Changing a nanobody against a Bacteroidota acylphosphatase

Target, acylphosphatase: MKAVKISVRGKVQGVFFRASAKHQAKSLSLVGWCRNEADGSVLINIEGKEQDVNDFIDWCSLGPELSKVEEVMVELIPVTQGFEDFEIRR

Starting nanobody, numbered sequentially: QVQLQESGGGLVQAGGSLRLSCAASGSDLSDFEVGWYRQAPGKQRELVAVIDGDMEAYADSVKGRFTISRDNAKNTVYLQMDSLRPEDTAVYYCNAFDLGDPDYEYWGQGTQVTVSS

Predicted complex (target, then binder):
Amino acid sequence: MKAVKISVRGKVQGVFFRASAKHQAKSLSLVGWCRNEADGSVLINIEGKEQDVNDFIDWCSLGPELSKVEEVMVELIPVTQGFEDFEIRR
Amino acid sequence: QVQLQESGGGLVQAGGSLRLSCAASGSDLSDFEVGWYRQAPGKQRELVAVIDGDMEAYADSVKGRFTISRDNAKNTVYLQMDSLRPEDTAVYYCNAFDLGDPDYEYWGQGTQVTVSS
Repeated sequence: MKAVKISVRGKVQGVFFRASAKHQAKSLSLVGWCRNEADGSVLINIEGKEQDVNDFIDWCSLGPELSKVEEVMVELIPVTQGFEDFEIRR
Repeated sequence: QVQLQESGGGLVQAGGSLRLSCAASGSDLSDFEVGWYRQAPGKQRELVAVIDGDMEAYADSVKGRFTISRDNAKNTVYLQMDSLRPEDTAVYYCNAFDLGDPDYEYWGQGTQVTVSS
């Protein structure tokens, strides 16, 4: 089990990034949340199997088709197992 | 429960214009992230345009020709399609995410756009 906080920067808000992240997380059986930040970034908290978390991080460098991802910053965090699903936050 | 209804499709000559509408009932679209997809026969569904508040994004294939907009008073999102080409022929689908609802992804049934040369 691995948990990370991911900050994604670039043209990443208003491009279905959060919706795409949910679809990706569900396909990889990951749980957590994502939200848009006031500074224009998308913040993502996910946890699950280490390989699936790594695959999600790789996806974040690409993003959905209308996005332009310029930076992905990843911070390892403690696994909580306090989530049952992946949700989009405001 | 949110329902989305597309309208405005039809047959149009190349170079012409159409305006698609996605009208919502059951909830207010003002807090939604809304997009238009299209799917041509034998092709994968592709995202064409997205509107989220004042932010808009477009696929390169339609940039400069298509405009997405929102009328909150009518609870409706529009796709203005200008300078239409035969390759724009597809079924167009409205897709919306209500960020505050557990059942937060909604799709319309689609509207056919056919562009003849």

All structures and binding effects here come from computation, not measurement.

Trial 1. Binder Glu33 in CDR1 rests against target Phe16 and forms a salt bridge with Arg18, while Gly100 in CDR3 grazes target Arg90. Would one regret ordering Glu33 to Tyr with Gly100 to Gln? Prediction: Probably; binding gets much worse, and the starting design remains the parent sequence. No reliable complex emerges. Losing the acid beside Arg18 may be responsible, though neither change is tested alone.

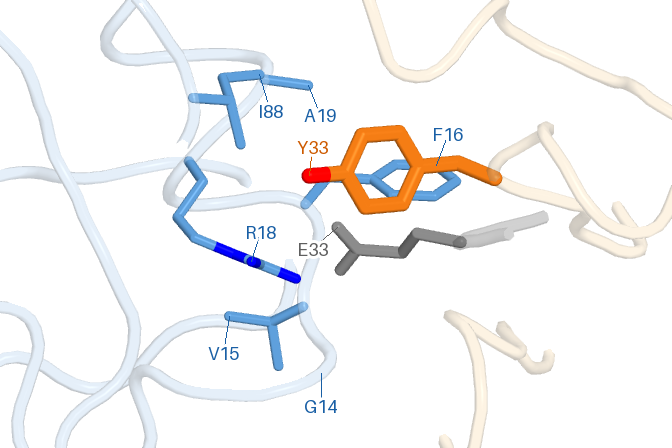
Glu33 to Tyr near target Phe16 and Arg18, with old side chains gray, new ones orange and target residues blue. Here and below, any dashes link polar atoms that lie close in one sampled model; the text counts only contacts that most of the models share.

Trial 2. Binder Gly100 has no side chain to offer target Arg90. In which direction does Gly100 to Tyr push binding? Prediction: Upward, and this becomes the parent sequence. The ring lies against target Ile88, Arg89 and Arg90, probably covering surface that glycine leaves bare.

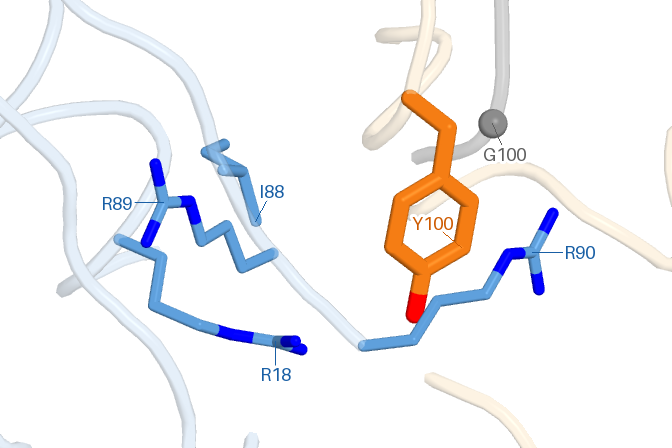
Gly100 to Tyr with target Ile88, Arg89 and Arg90.

Trial 3. Binder Glu33 contacts target Phe16, Leu99 contacts Ile88, and Tyr100 spans Ile88 to Arg90. Does combining Glu33 to Phe, Leu99 to Gln and Tyr100 to Asp gain or lose affinity? Prediction: It loses a great deal, and the changes are dropped. The binder finds no dependable placement. An aromatic ring at 33 is again a suspect, but so is reduced nonpolar packing in CDR3.

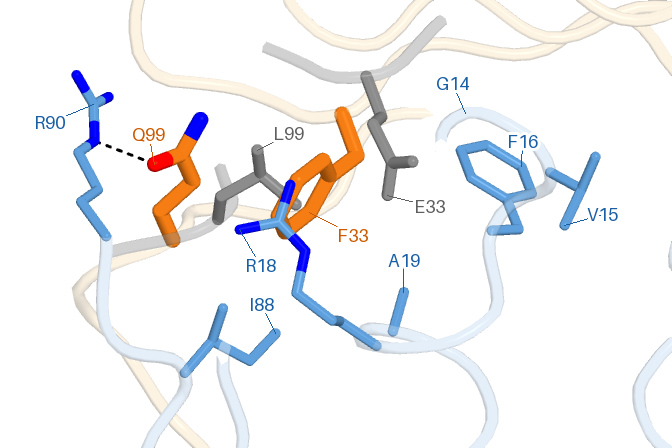
Glu33 to Phe and Leu99 to Gln near target Phe16, Arg18 and Ile88.

Trial 4. Binder Tyr100 covers target Ile88 to Arg90, while Asp101 makes no lasting contact. True or false: Tyr100 to Ile with Asp101 to Arg alters binding very little. Prediction: False; binding deteriorates, so the parent sequence stands. Ile100 only brushes Arg90 and Arg101 stays clear of the target. Lost ring packing plausibly outweighs a new backbone hydrogen bond from binder Pro102 to target Lys22.

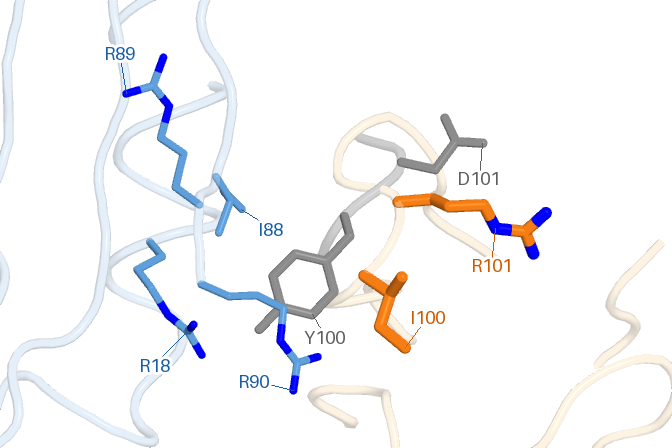
Tyr100 to Ile and Asp101 to Arg near target Ile88, Arg89 and Arg90.

Trial 5. Binder Ala59 in CDR2 just reaches target Leu66. Is there any binding benefit from Ala59 to Val? Prediction: None; it is a liability and is discarded. Yet valine nestles against Leu66, binder Asp31 pairs with target Arg90, and the backbone of binder Asp101 hydrogen-bonds to target Lys22. These contacts do not explain the loss.

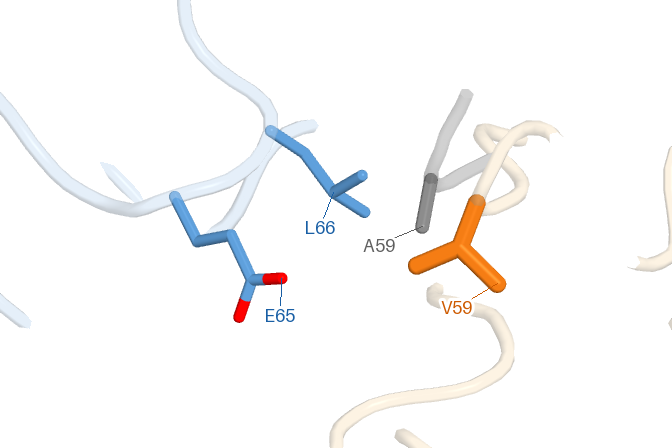
Ala59 to Val beside target Glu65 and Leu66.

Trial 6. Binder Val34 skims target Phe16, while Asp52 in CDR2 sits against Gly14 and forms a salt bridge with Arg18. What do Val34 to Ile and Asp52 to Leu do to affinity? Prediction: They lower it sharply and are not kept. No credible complex forms. Leucine cannot balance the charge of Arg18, a likelier cause than the modest enlargement at 34, although the two are not separated.

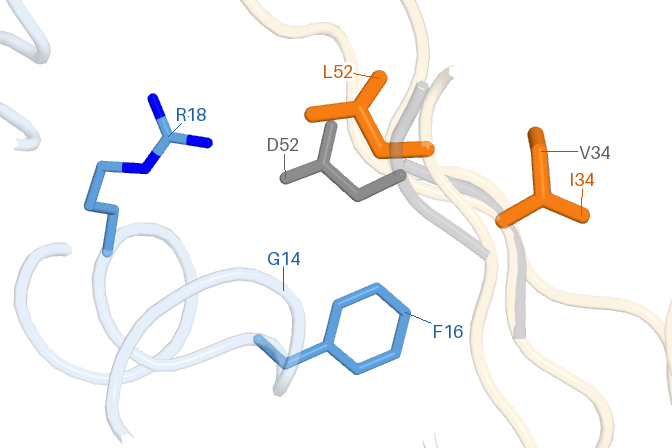
Asp52 to Leu and Val34 to Ile, overlaid on the parent sequence's pose, with target Gly14, Phe16 and Arg18.

Trial 7. Binder Val34 and Gly35 lightly touch target Phe16, as Pro102 does Lys22. Would Val34 to Ala, Gly35 to Ile and Pro102 to Gln be a regrettable order? Prediction: Probably; binding weakens, and the parent sequence stays. Ala34 loses touch, and Gln102 merely grazes target Lys22, Lys26, Asp85 and Phe86. Ile35 presses on Phe16, but binder Tyr37, Leu47 and Val50 all lose that ring, suggesting that the added bulk displaces it.

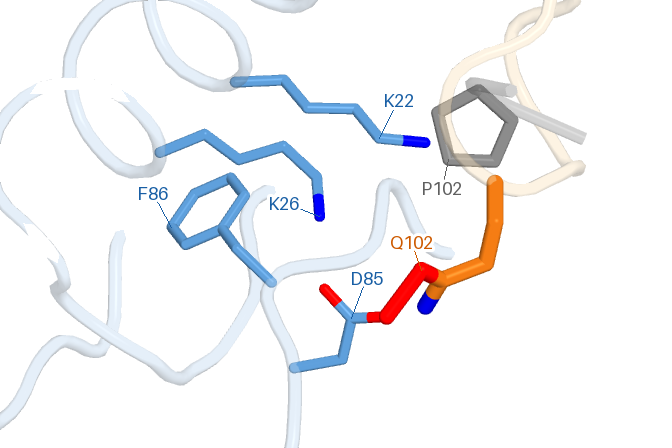
Pro102 to Gln near target Lys22, Lys26, Asp85 and Phe86.

Trial 8. Binder Leu99 leans on target Ile88. Which way does Leu99 to Glu move binding? Prediction: Downward, so leucine stays. Glutamate keeps the Ile88 contact and forms salt bridges with target Arg18 and Arg90, while binder Phe97 replaces Tyr100 against Ile88. Stripping water from a charged group may cost more than those bridges return.

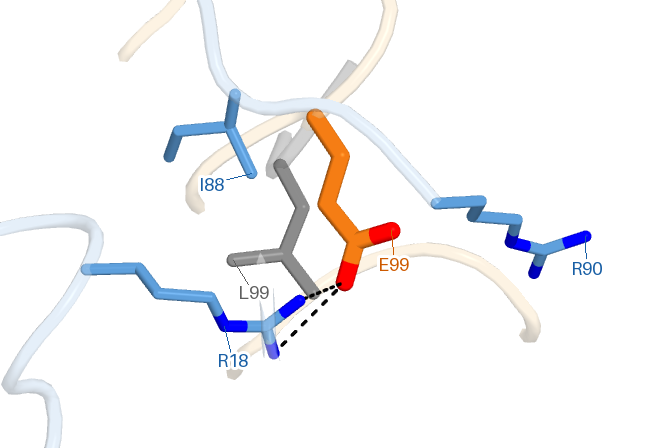
Leu99 to Glu among target Arg18, Ile88 and Arg90.

Trial 9. Binder Val50 lies against target Phe16, and Phe97 against Ala19. Is affinity gained or lost with Val50 to Ile and Phe97 to Leu? Prediction: Much is lost, and neither change is retained. The complex cannot be modelled with confidence. Both side chains stay hydrophobic, so exact shape appears to matter at one or both positions.

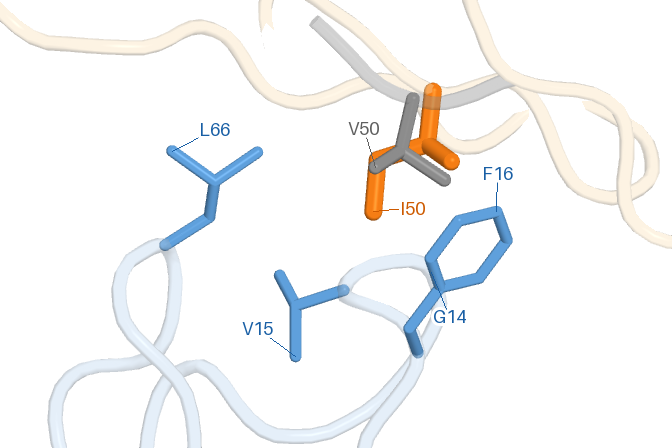
Val50 to Ile near target Gly14, Val15, Phe16 and Leu66.

Trial 10. Binder Gly35 sits just within reach of target Phe16. True or false: Gly35 to Tyr makes little difference to binding. Prediction: False; binding deteriorates severely, and glycine stays. No trustworthy arrangement is found. Together with Ile35 in trial 7, this suggests that glycine leaves room that Phe16 needs.

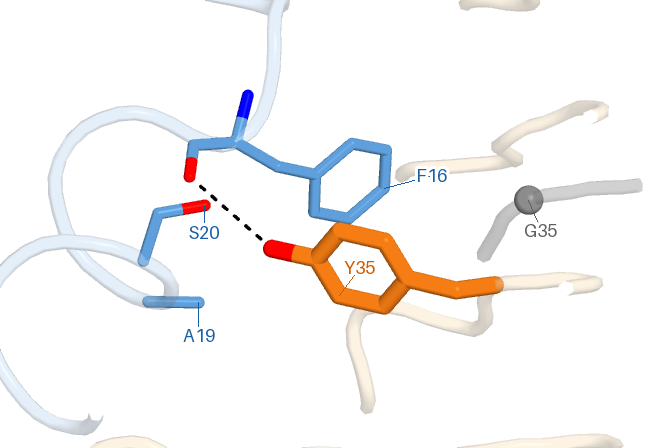
Gly35 to Tyr near target Phe16, Ala19 and Ser20.

Trial 11. Binder Tyr100 lies along target Ile88 to Arg90, and Glu105 in CDR3 brushes His23. Does binding benefit from Tyr100 to Glu with Glu105 to Pro? Prediction: No; the pair is a liability and is set aside. Glu100 hardly meets Arg90 despite their opposite charges, and Pro105 makes no stable contact. Lost tyrosine packing may contribute, as may proline's constraint on the loop.

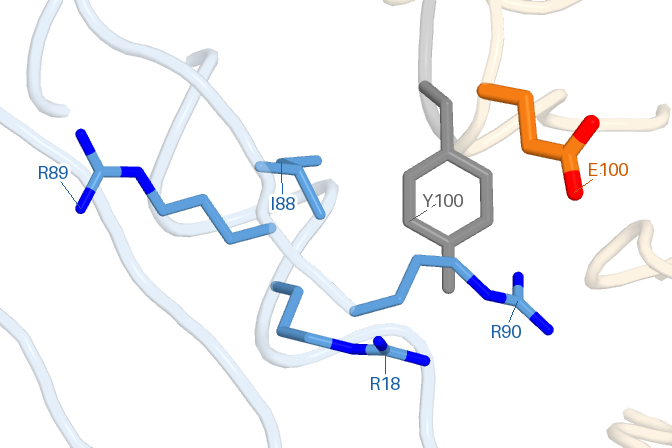
Tyr100 to Glu near target Ile88, Arg89 and Arg90.

Trial 12. Binder Met55 in CDR2 covers target Gln13 and Gly14, and Tyr100 covers Ile88 to Arg90. How do Met55 to Arg and Tyr100 to Gly affect affinity? Prediction: They lower it, leaving the parent sequence in place. Arg55 keeps only Gln13, and Gly100 scarcely reaches Arg90. Undoing trial 2 could suffice to explain this, so arginine's own effect is uncertain.

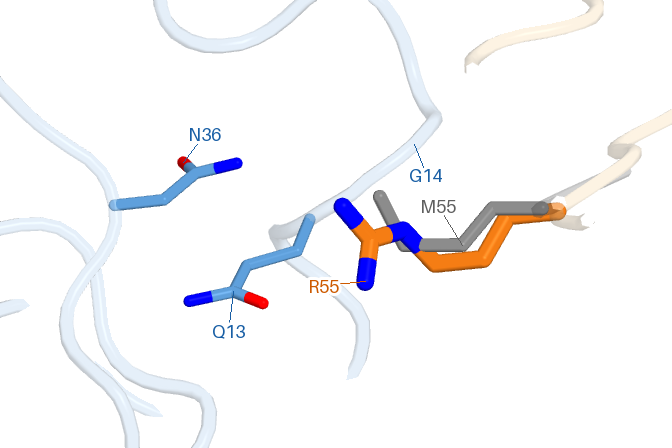
Met55 to Arg beside target Gln13 and Gly14.

Trial 13. Binder Ala57 in CDR2 contacts target Leu66, Leu99 contacts Ile88, and Tyr100 spans Ile88 to Arg90. Would one regret ordering Ala57 to Ser, Leu99 to Tyr and Tyr100 to Asp? Prediction: No; binding improves, and all three enter the parent sequence. Ser57 hydrogen-bonds to the backbone of target Gly14, and Tyr99 spreads over Arg18, Ala19 and Ile88, while Asp100 only grazes Arg90. Binder Glu33 also gains a hydrogen bond to the backbone of target Phe16. A ring at 99 may compensate for the one lost at 100, but the credit cannot be divided.

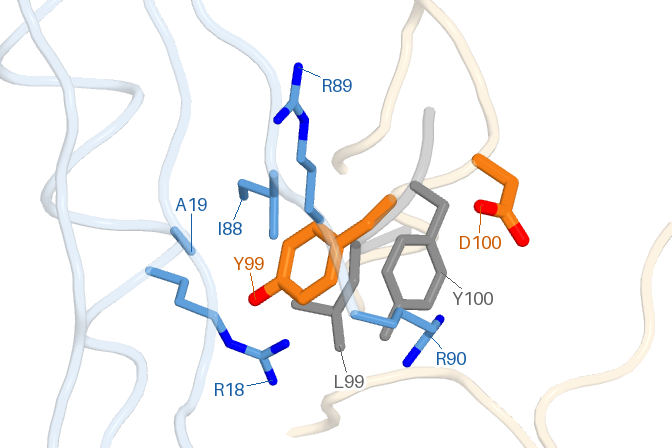
Leu99 to Tyr and Tyr100 to Asp with target Arg18, Ala19, Ile88 and Arg90.

Trial 14. Binder Leu29 in CDR1 has no persistent target contact, while Met55 rests on target Gln13 and Gly14. In which direction do Leu29 to Val and Met55 to Ile push binding? Prediction: Upward, and both join the parent sequence. Val29 remains off the interface and Ile55 keeps methionine's partners. Binder Val50 now meets target Val15, and Ser57 hydrogen-bonds to target Lys11. The stiffer isoleucine may seat CDR2 better, though Val29 could help indirectly.

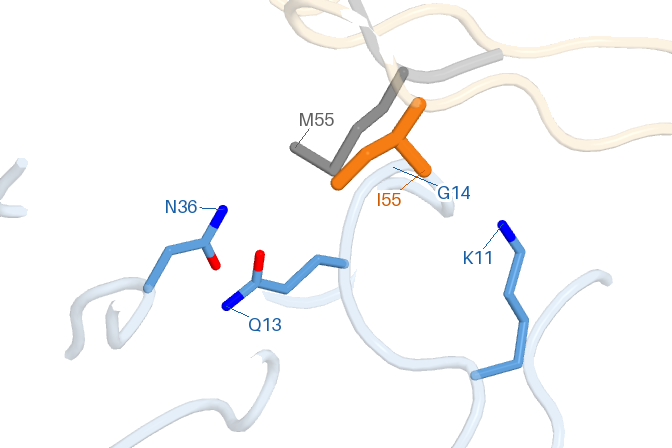
Met55 to Ile near target Lys11, Gln13 and Gly14.

Trial 15. Binder Phe32 in CDR1 makes no regular target contact, and Asp52 pairs with target Arg18. Do Phe32 to Leu and Asp52 to Glu gain or lose affinity? Prediction: Neither, to any real degree, so the parent sequence is kept. Leu32 stays clear of the target. Glu52 preserves the salt bridge and adds hydrogen bonds to target Asn36 and the Gly14 backbone. Charge seems to matter more here than length.

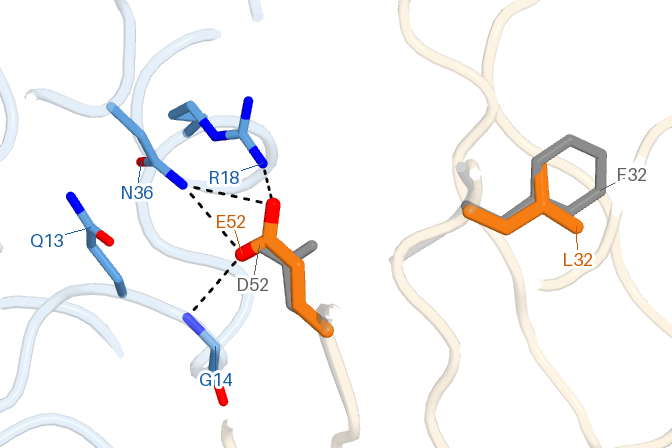
Asp52 to Glu and Phe32 to Leu with target Gly14, Arg18 and Asn36.

Trial 16. Binder Tyr99 lies across target Arg18, Ala19 and Ile88. True or false: Tyr99 to Asn leaves binding much as it is. Prediction: False; binding falls steeply, and tyrosine stays. Asparagine offers only a hydrogen bond to Arg18. Binder Pro102 reaches target Ile88 and Asp103 pairs with target Lys22, but Tyr104 loses Lys22. The broad ring seems hard to replace with small polar contacts.

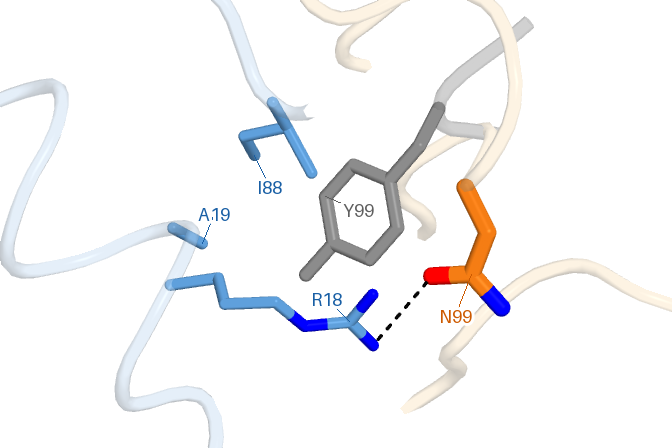
Tyr99 to Asn near target Arg18, Ala19 and Ile88.

The best design overall comes from trial 14 and differs from the start by Leu29 to Val, Met55 to Ile, Ala57 to Ser, Leu99 to Tyr and Gly100 to Asp. It is predicted to bind far better, with moderate confidence in the modelled interface.

Final nanobody: QVQLQESGGGLVQAGGSLRLSCAASGSDVSDFEVGWYRQAPGKQRELVAVIDGDIESYADSVKGRFTISRDNAKNTVYLQMDSLRPEDTAVYYCNAFDYDDPDYEYWGQGTQVTVSS

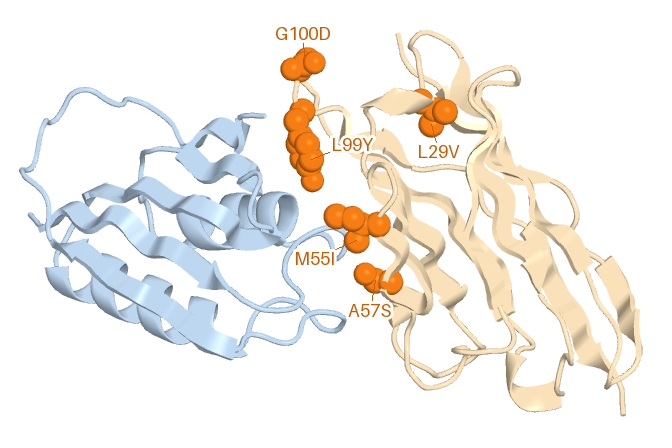
The final complex, with the target pale blue, the binder pale orange and side chains that differ from the start as orange spheres.

The predictions favor a closely fitted hydrophobic seat for target Phe16, built from binder Tyr37, Leu47, Val50 and Phe97, with Gly35 leaving room. They favor acids at binder positions 33 and 52 facing target Arg18, with aspartate or glutamate apparently serving at 52. In CDR2, Ile55 covers target Gln13 and Gly14, and the small, polar Ser57 hydrogen-bonds to Lys11 and Gly14.

In CDR3, they favor an aromatic ring against target Ile88, best supplied by Tyr99, which also covers Arg18 and Ala19. Alongside it, binder Asp100 forms a salt bridge with target Arg90 in the final model, and Tyr104 rests on target Lys22. They weigh against bulk at 35, valine at 59, glutamate or asparagine at 99, and, less certainly because those changes come in groups, removing either acid or reshaping Val50 and Phe97.